# Designing a nanobody against XisI

The target is the bacterial protein XisI: MEEVSRLRNIIEKVLREHAEFYRAANAQHSDENMVEVVFDREGDHYVLFNIAWEGYQRTHYTVVHLDIIGGKIWIQKDSTEEGVATDLEKYGVPKDKIVLAFKSPALRKYTEYAAA

The starting nanobody, numbered sequentially rather than by an antibody scheme: QVQLQESGGGLVQSGGSLRLSCAASRNILILQRVGWYRQAPGNQRELVASIRLSGKTNYVDSVKGRFTISRDIAENTVYLQMNSLNPEDTAVYYCKGTRYENGDPYDYWGKGTQVTVSS

Predicted complex (target, then binder):
Amino acid sequence: MEEVSRLRNIIEKVLREHAEFYRAANAQHSDENMVEVVFDREGDHYVLFNIAWEGYQRTHYTVVHLDIIGGKIWIQKDSTEEGVATDLEKYGVPKDKIVLAFKSPALRKYTEYAAA
Amino acid sequence: QVQLQESGGGLVQSGGSLRLSCAASRNILILQRVGWYRQAPGNQRELVASIRLSGKTNYVDSVKGRFTISRDIAENTVYLQMNSLNPEDTAVYYCKGTRYENGDPYDYWGKGTQVTVSS
């Protein structure tokens, strides 16, 4: 409720900040290289993705995919260098509210983050 | 697959300047870090300068104040401006781009460009 609403706001802020860095760089060639976010607050799915042409190939590349499941942020995919978990912690999300979903369940126990 | 192509190398007198370019065949924005490395005959390849997607730069001590790394995202290109060159800067210069996937790095290397500094 209030806590989940706070998590949603933080997620959207983090993903918009990443999108703004990419968009500022792409101003001259937006139809050849686009950065977009999709926020589904009803299902709690939050995606930052890049769409580009690379020669004759069309690519659609997910940069970050976050879900809220059971009051925690599940990082489904993260293509950032320093890790989006660090950005979330900077805005006050505690480690026990973050799941590195891209790691198998057996391996999550060796991290500082929640297992589920 | 990302392909990187270096250019701008050549022969220059001591004290001179060169600008190297590293052009990417794919969207440079997927490369979270781009670096210039150099290798002189008989030596191992060593980092010279790097730039992160954030714009943060890093330089090895021997080139600080003389070399500047920069990025032009619209041209998919990273540059190395080399000033006050001396013969010890003679090497093949390589561009390396790194993308990350869930904490794992994936590196891509260019073929290199020769820089020769005469005394």
């Amino acid at each position: 409720m209030e806590e989940v609403s706070r998590l949603r706001n933080i997620i959207e802020k983090v993903l918009r900040e990443h999108a703004e860095f990419y968009r500022a760089a792409n101003a001259q060639h937006s139809d050849e290289n686009m950065v977009e976010v999709v926020f589904d607050r009803e299902g709690d799915h939050y995606v930052l993705f890049n769409i580009a042409w690379e020669g004759y190939q069309r690519t659609h590349y997910t940069v970050v995919h976050l879900d809220i499941i059971g009051g925690k942020i599940w990082i489904q995919k993260d293509s950032t260098e320093e890790g989006v978990a660090t950005d979330l912690e900077k805005y006050g999300v505690p480690k026990d509210k973050i799941v590195l979903a891209f790691k198998s369940p057996a391996l999550r126990k060796y991290t500082e983050y929640a297992a589920a | 697959q990302v392909q990187l192509q270096e250019s701008g190398g050549g022969l220059v007198q001591s004290g001179g300047s060169l600008r190297l370019s590293c052009a990417a065949s794919r969207n440079i924005l997927i490369l979270q870090r781009v670096g210039w490395y150099r290798q002189a005959p008989g030596n191992q390849r060593e980092l010279v300068a790097s730039i992160r997607l954030s714009g943060k730069t890093n330089y090895v001590d021997s080139v600080k104040g003389r070399f500047t790394i920069s990025r032009d995202i619209a041209e998919n290109t990273v540059y190395l401006q080399m000033n006050s060159l001396n013969p010890e800067d003679t090497a093949v210069y390589y561009c390396k781009g790194t993308r990350y996937e869930n904490g794992d790095p994936y590196d891509y290397w260019g073929k290199g460009t020769q820089v020769t500094v005469s005394s």

All structures and outcomes here come from computation, and no affinity has been measured.

## CDR1 and its neighboring loops

Round 1 introduces Asn27Gln/Arg33His into CDR1, and predicted affinity is essentially unchanged. The longer Gln27 trades a hydrogen bond to target Asn50 for a backbone hydrogen bond to target Glu54. His33 rests against target Glu81 without arginine's salt bridge, but the nanobody shifts and its Arg52 pairs with that glutamate instead, which may compensate. The starting design stays.

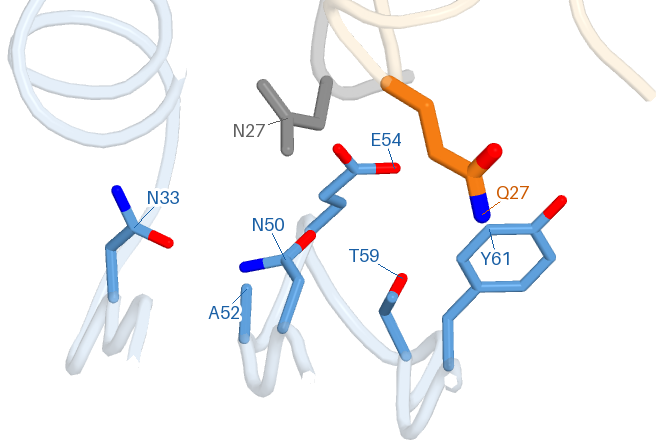
Asn27Gln near target Asn50 and Glu54, with the old side chain gray, the new one orange and target residues blue. These views use one predicted model apiece and draw its polar contacts as dashes; only those that persist from model to model count as bonds in the text.

Round 2, Leu29Tyr/Glu101Asp, is also neutral in the model. In CDR1, Leu29 touches target Asn26, while the larger tyrosine additionally reaches Tyr22, Val35 and Asn50. In CDR3, the shorter Asp101 loses glutamate's salt bridge to target Lys77 and hydrogen bond to Ser79. Gain and loss may cancel, and neither substitution is kept.

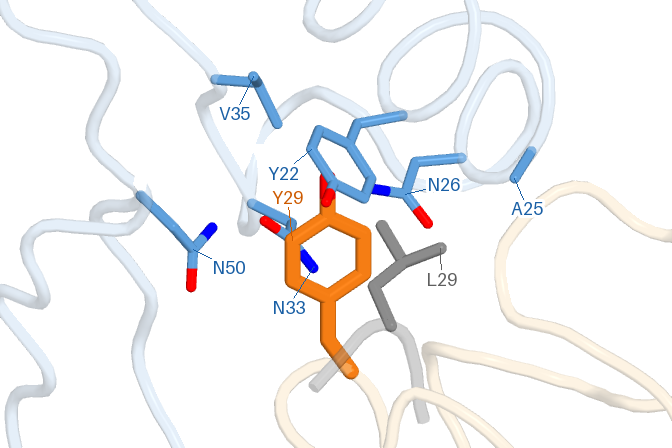
Leu29Tyr with target Tyr22, Asn26, Val35 and Asn50.

In round 3, Leu29Met/Tyr100Trp is predicted to bind better. Flexible, nonpolar Met29 exchanges the contact with target Asn26 for packing against Tyr22, Val35 and Asn50, a partly hydrophobic patch. In CDR3, Trp100 still lies against target Glu81, though without tyrosine's hydrogen bond. Improved packing plausibly outweighs that loss, and both substitutions are carried forward.

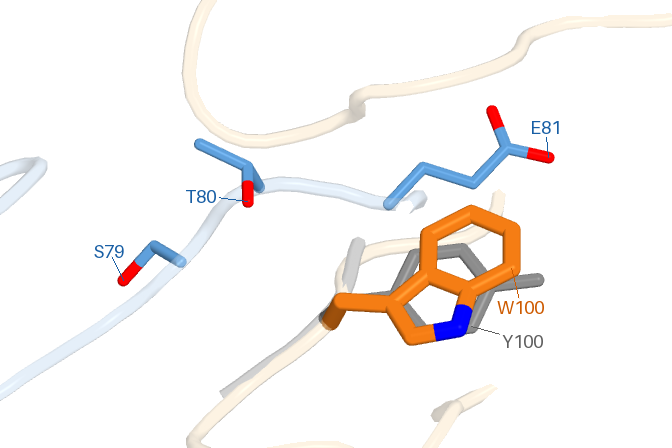
Tyr100Trp beside target Ser79, Thr80 and Glu81.

Round 4 adds Ile30Arg/Leu53Val, and the predicted effect is positive. Arg30 in CDR1 packs on target Tyr61, as isoleucine does, and the smaller Val53 in CDR2 retains leucine's contact with target Tyr22. The binder's Trp100 also gains target Thr80. These similar contacts explain little, although a positive charge may suit the acidic surroundings. This becomes the best design so far.

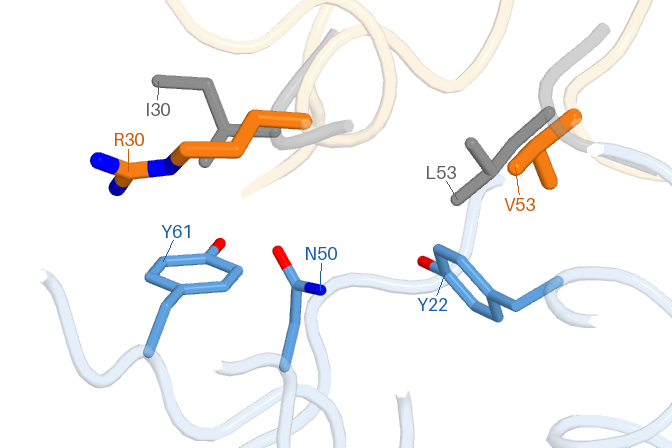
Ile30Arg/Leu53Val with target Tyr22, Asn50 and Tyr61.

With Asn27Tyr/Val53Trp in round 5, the nanobody is predicted to bind more weakly. Asn27 now hydrogen-bonds to target Asn33 and Asn50, and tyrosine replaces these bonds with one to Tyr22 and packing on Asn50 and Ala52. Trp53 spreads from target Tyr22 onto His18 and Val35. The extra aromatic surface apparently fails to repay the lost amide bonds or the added bulk, and the pair is dropped.

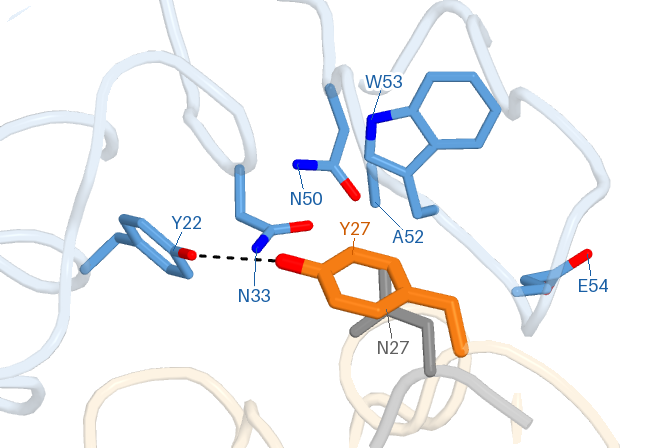
Asn27Tyr among target Tyr22, Asn33, Asn50, Ala52 and Glu54.

## The acidic loop and the adjoining strands

Round 6 tests Gln32Glu/Arg33Ser, which is far less likely to bind, by the model. In the best design so far, Gln32 rests on target Ser79 and Arg33 pairs with target Glu81. The variant has no reliable placement, so its contacts cannot be read. Adding a negative charge and removing a positive one beside an acidic loop probably causes repulsion. Both substitutions are discarded.

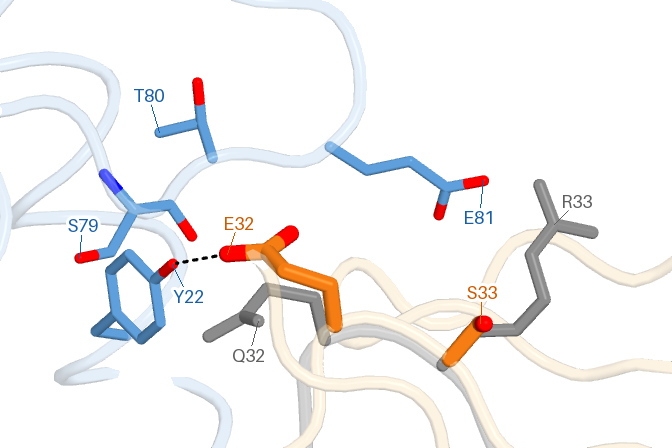
Gln32Glu/Arg33Ser near target Tyr22, Ser79 and Glu81.

Arg30Ile/Gln32Ala, in round 7, leaves predicted affinity about level. Ala32 loses the contact with target Ser79, and Ile30 moves from target Tyr61 to Tyr22 and Asn50 as the nanobody repositions. The binder's Leu31 takes over Tyr61 and reaches target Val63, while its Arg26 salt bridge and Asn27 side-chain hydrogen bonds disappear. New hydrophobic packing seems to balance the polar losses, and the design stays as it is.

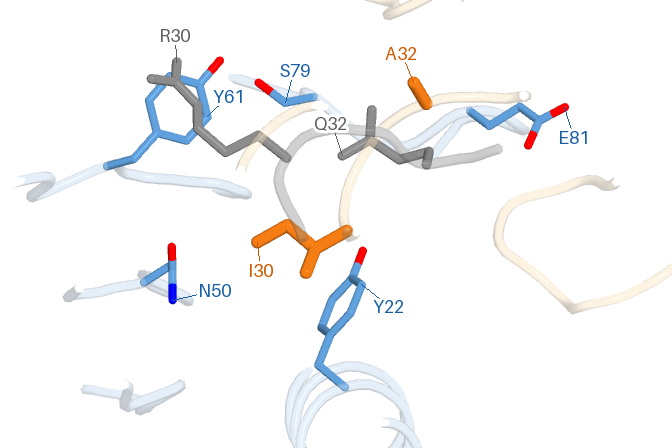
Arg30Ile/Gln32Ala with target Tyr22, Asn50, Tyr61 and Ser79.

Round 8 reverses earlier substitutions with Met29Leu/Trp100Tyr, and predicted affinity is lower. Leu29 still touches target Tyr22, and Tyr100 keeps the packing on target Thr80 and Glu81 while regaining its hydrogen bond. The only listed loss is indirect, between binder Asn27 and target Asn33. The result supports keeping Met29 and Trp100 as a pair without showing which matters more.

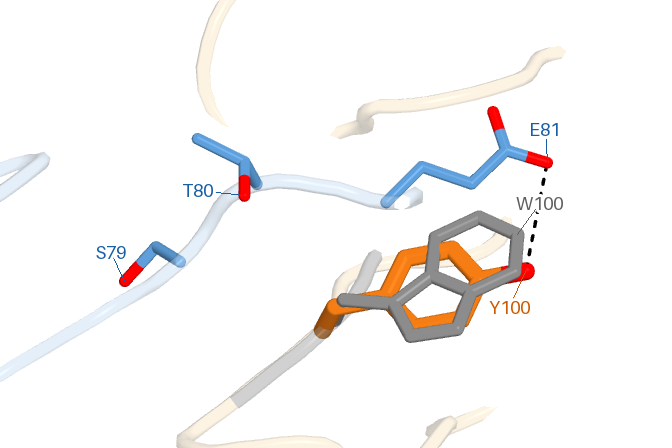
Trp100Tyr next to target Thr80 and Glu81.

In round 9, Arg52Lys/Glu101Met is predicted to bind worse. Lysine preserves the CDR2 salt bridge to target Glu82, but uncharged Met101 cannot pair with target Lys77 and only grazes it and Asp78. Binder Asn27 again loses its bond to target Asn33. The missing charge pair is a plausible cause, though not an isolated one, and Arg52 and Glu101 remain.

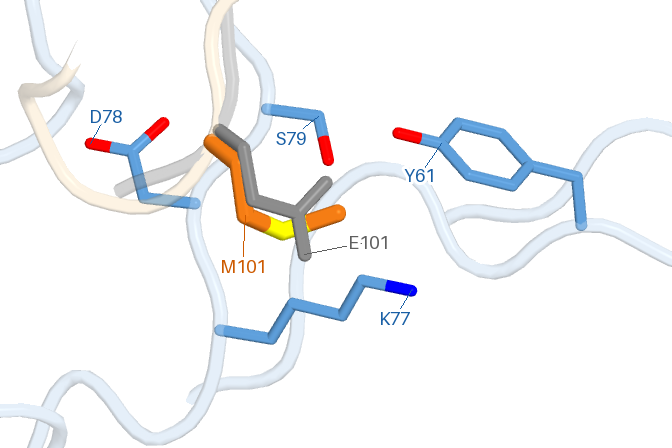
Glu101Met near target Lys77, Asp78 and Ser79.

## CDR3 at the strand edge, and the loop beside it

Round 10 makes Asn102Asp/Gly103Leu in CDR3, with a strongly negative predicted effect. Asn102 normally pairs backbone to backbone with target Asp78, makes a further hydrogen bond to that backbone and packs on target Phe102, while Gly103 just brushes Asp78. The model cannot place the variant with confidence. Aspartate lacks the amide's hydrogen-bond donor and may repel Asp78, and leucine may restrict a turn that glycine allows. Neither is adopted.

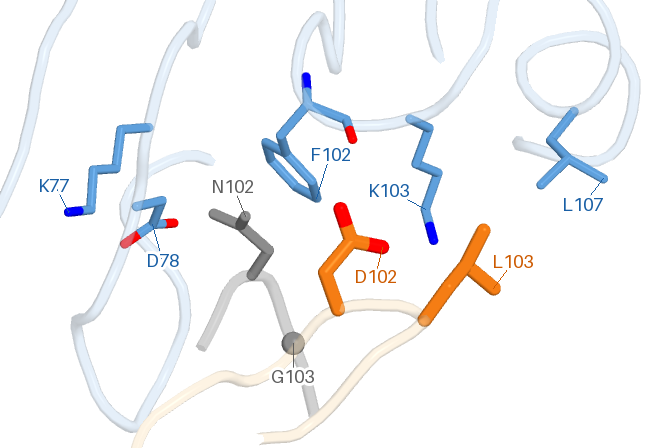
Asn102Asp/Gly103Leu with target Lys77, Asp78 and Phe102.

For Met29Leu/Gln32Arg in round 11, predicted affinity falls. Leu29 keeps methionine's contact with target Tyr22. Where glutamine simply touches target Ser79, Arg32 hydrogen-bonds to its backbone and also bonds to and packs on Tyr22. Binder Asn27, however, loses target Asn33. Added contacts evidently do not guarantee improvement, and with Leu29 present, arginine cannot be blamed alone. The pair is set aside.

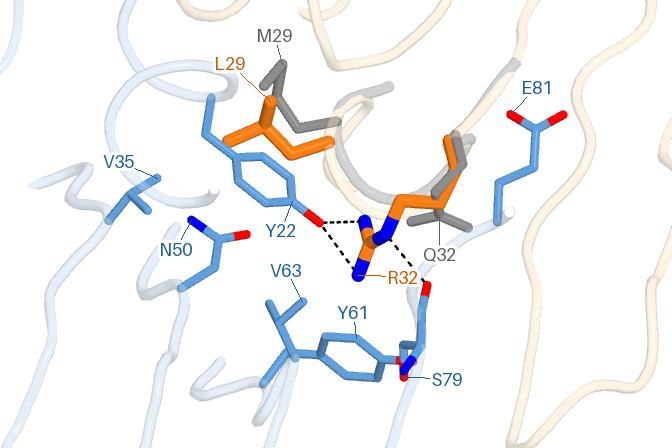
Met29Leu/Gln32Arg with target Tyr22, Val35 and Ser79.

Round 12, Ser54Val/Trp100His, is less likely to bind, by the model. Val54 in CDR2 touches target Phe21, just as serine does. The smaller, more polar His100 holds target Glu81 but gives up Thr80, and the bond from binder Asn27 to target Asn33 is again absent. Tryptophan's broad ring may fit this loop better, and the best design so far stands.

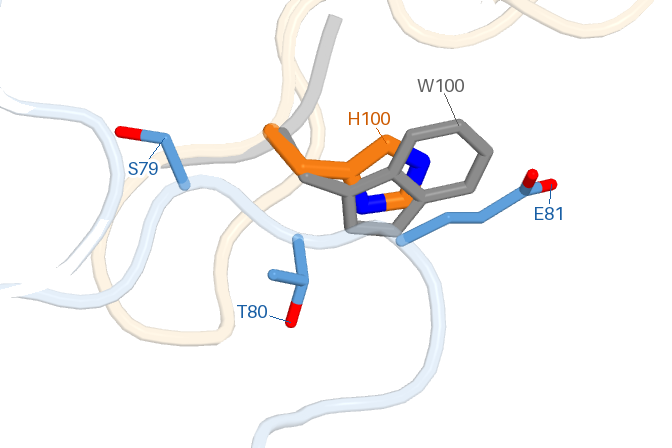
Trp100His beside target Thr80 and Glu81.

Gln32Ile/Glu101Asp follows in round 13 and is predicted to bind much more weakly. No dependable pose replaces the one in which Gln32 meets target Ser79 and Glu101 pairs with target Lys77. Since Asp101 is tolerated alongside Tyr29 in round 2, suspicion falls on the combination or on isoleucine, whose branched, nonpolar side chain may sit badly against a polar loop. Neither is retained.

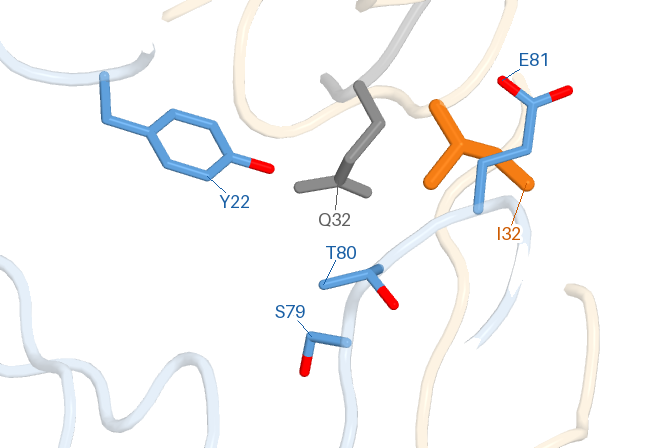
Gln32Ile near target Tyr22, Ser79 and Glu81.

In round 14, Arg30Ile/Asn102Tyr gives a far lower predicted affinity. It removes both the arginine on target Tyr61 and the asparagine bonded to target Asp78, and the modelled placement becomes unreliable. Ile30 is accommodated in round 7, so the bulky Tyr102 is the likelier problem. The variant is dropped.

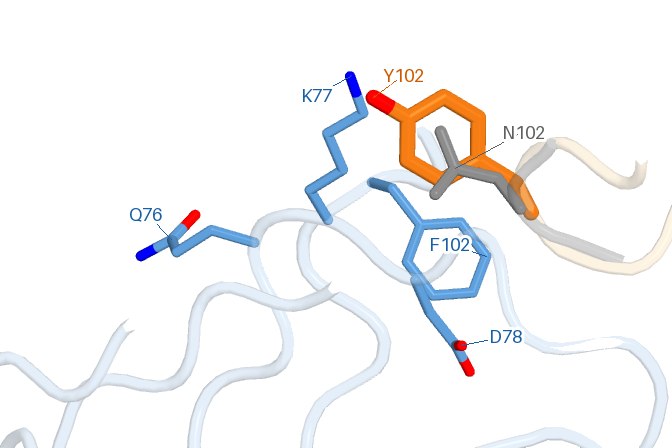
Asn102Tyr with target Lys77, Asp78 and Phe102.

Round 15 combines Met29Leu/Asn102Tyr, and this too is predicted to bind much worse. Without a trustworthy pose, neither the packing on target Tyr22 nor the bonds to target Asp78 can be assessed. Other Leu29 variants keep a defined pose, which again points to position 102: a large ring may disrupt the close backbone pairing that a compact amide supports. Met29 and Asn102 stay.

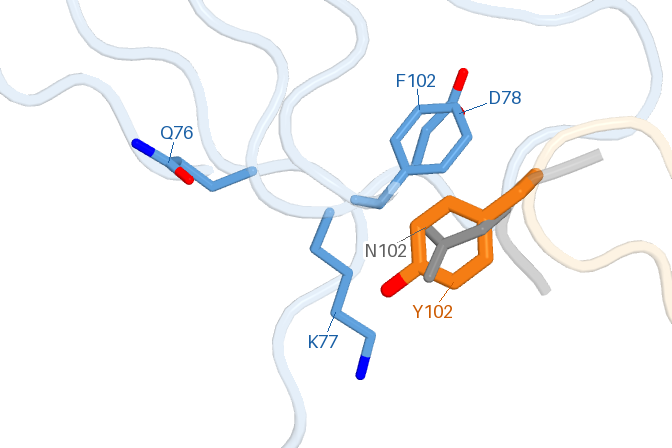
Asn102Tyr beside target Gln76, Asp78 and Phe102.

## CDR1 and CDR2 across the loop and helix

Round 16 introduces Arg30Tyr/Arg33Tyr, and the predicted effect is negative. Tyr30 maintains packing on target Tyr61, but Tyr33 loses the Glu81 salt bridge and finds no stable partner. The binder also loses the links from Arg52 to target Glu82, Asn27 to target Asn50 and Met29 to target Tyr22. Unlike in round 1, Arg52 only packs on Glu81, so the lost charge pairing seems to go uncompensated. Both arginines are kept.

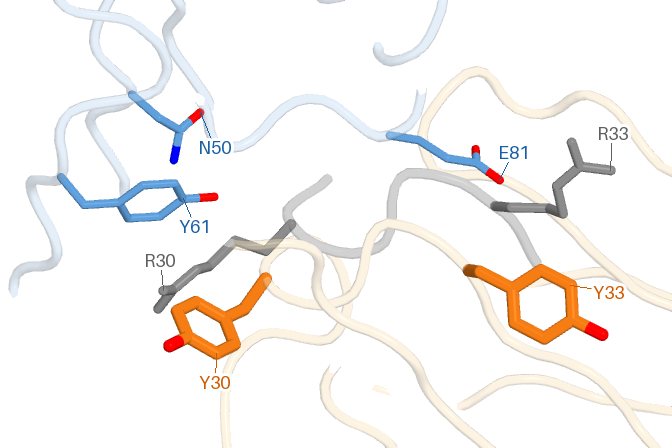
Arg30Tyr/Arg33Tyr with target Asn50, Tyr61 and Glu81.

With Gln32Asn/Ser54Ile in round 17, the nanobody is predicted to bind more tightly. The shorter Asn32 turns glutamine's simple contact with target Ser79 into a hydrogen bond to its backbone. Ile54 offers target Phe21 a larger hydrophobic surface than serine does, while binder Trp100 lets go of target Thr80. Either substitution could supply the gain, and both are carried forward.

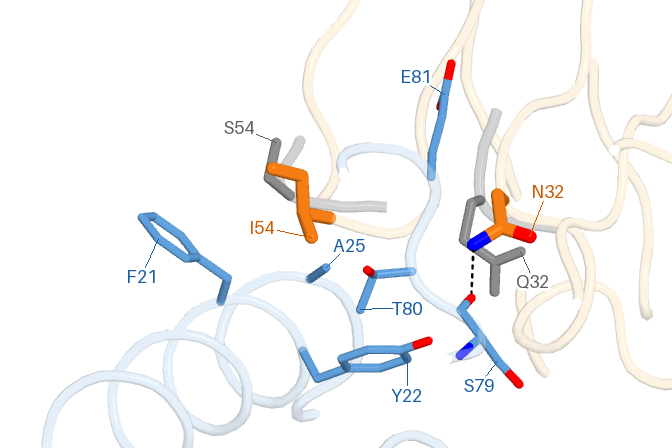
Gln32Asn/Ser54Ile with target Phe21, Tyr22 and Ser79.

## The complete interface

The best design overall carries Leu29Met/Ile30Arg/Gln32Asn/Leu53Val/Ser54Ile/Tyr100Trp. It is predicted to bind far better than the start, although the modelled interface is only moderately confident.

Its sequence is: QVQLQESGGGLVQSGGSLRLSCAASRNIMRLNRVGWYRQAPGNQRELVASIRVIGKTNYVDSVKGRFTISRDIAENTVYLQMNSLNPEDTAVYYCKGTRWENGDPYDYWGKGTQVTVSS

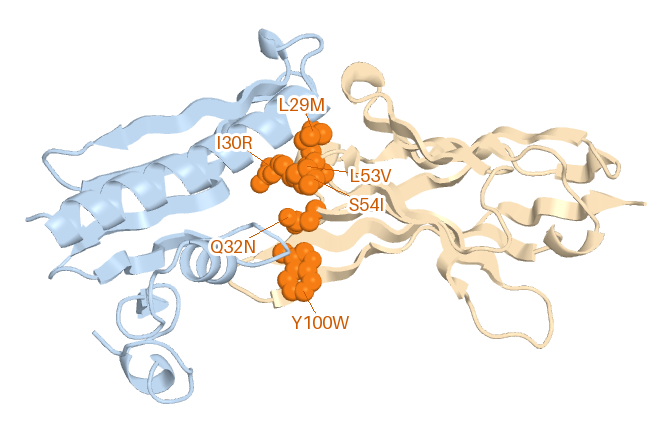
The final complex, with the target pale blue, the binder pale orange and side chains that differ from the start as orange spheres.

Because substitutions come in pairs, individual preferences remain inferences. On the target helix, the predictions favor nonpolar side chains of moderate size: Met29 and Val53 against Tyr22, and Ile54 against Phe21. Around the target's acidic residues they favor positive charge, with Arg26 and Arg30 at Glu54, Arg33 at Glu81, and Arg52 at Glu81 and Glu82. Binder Trp100 adds a broad ring against Glu81, and Glu101 has the charge and reach for target Lys77.

Compact amides suit the polar sites: binder Asn27 bonds to target Asn33 and Asn50, Asn32 to the Ser79 backbone, and Asn102 to the Asp78 backbone. The predictions argue most strongly against variants that replace binder Asn102 or put glutamate or isoleucine at position 32. They also discourage removing salt bridges without compensation, or adding aromatic bulk at the expense of existing hydrogen bonds.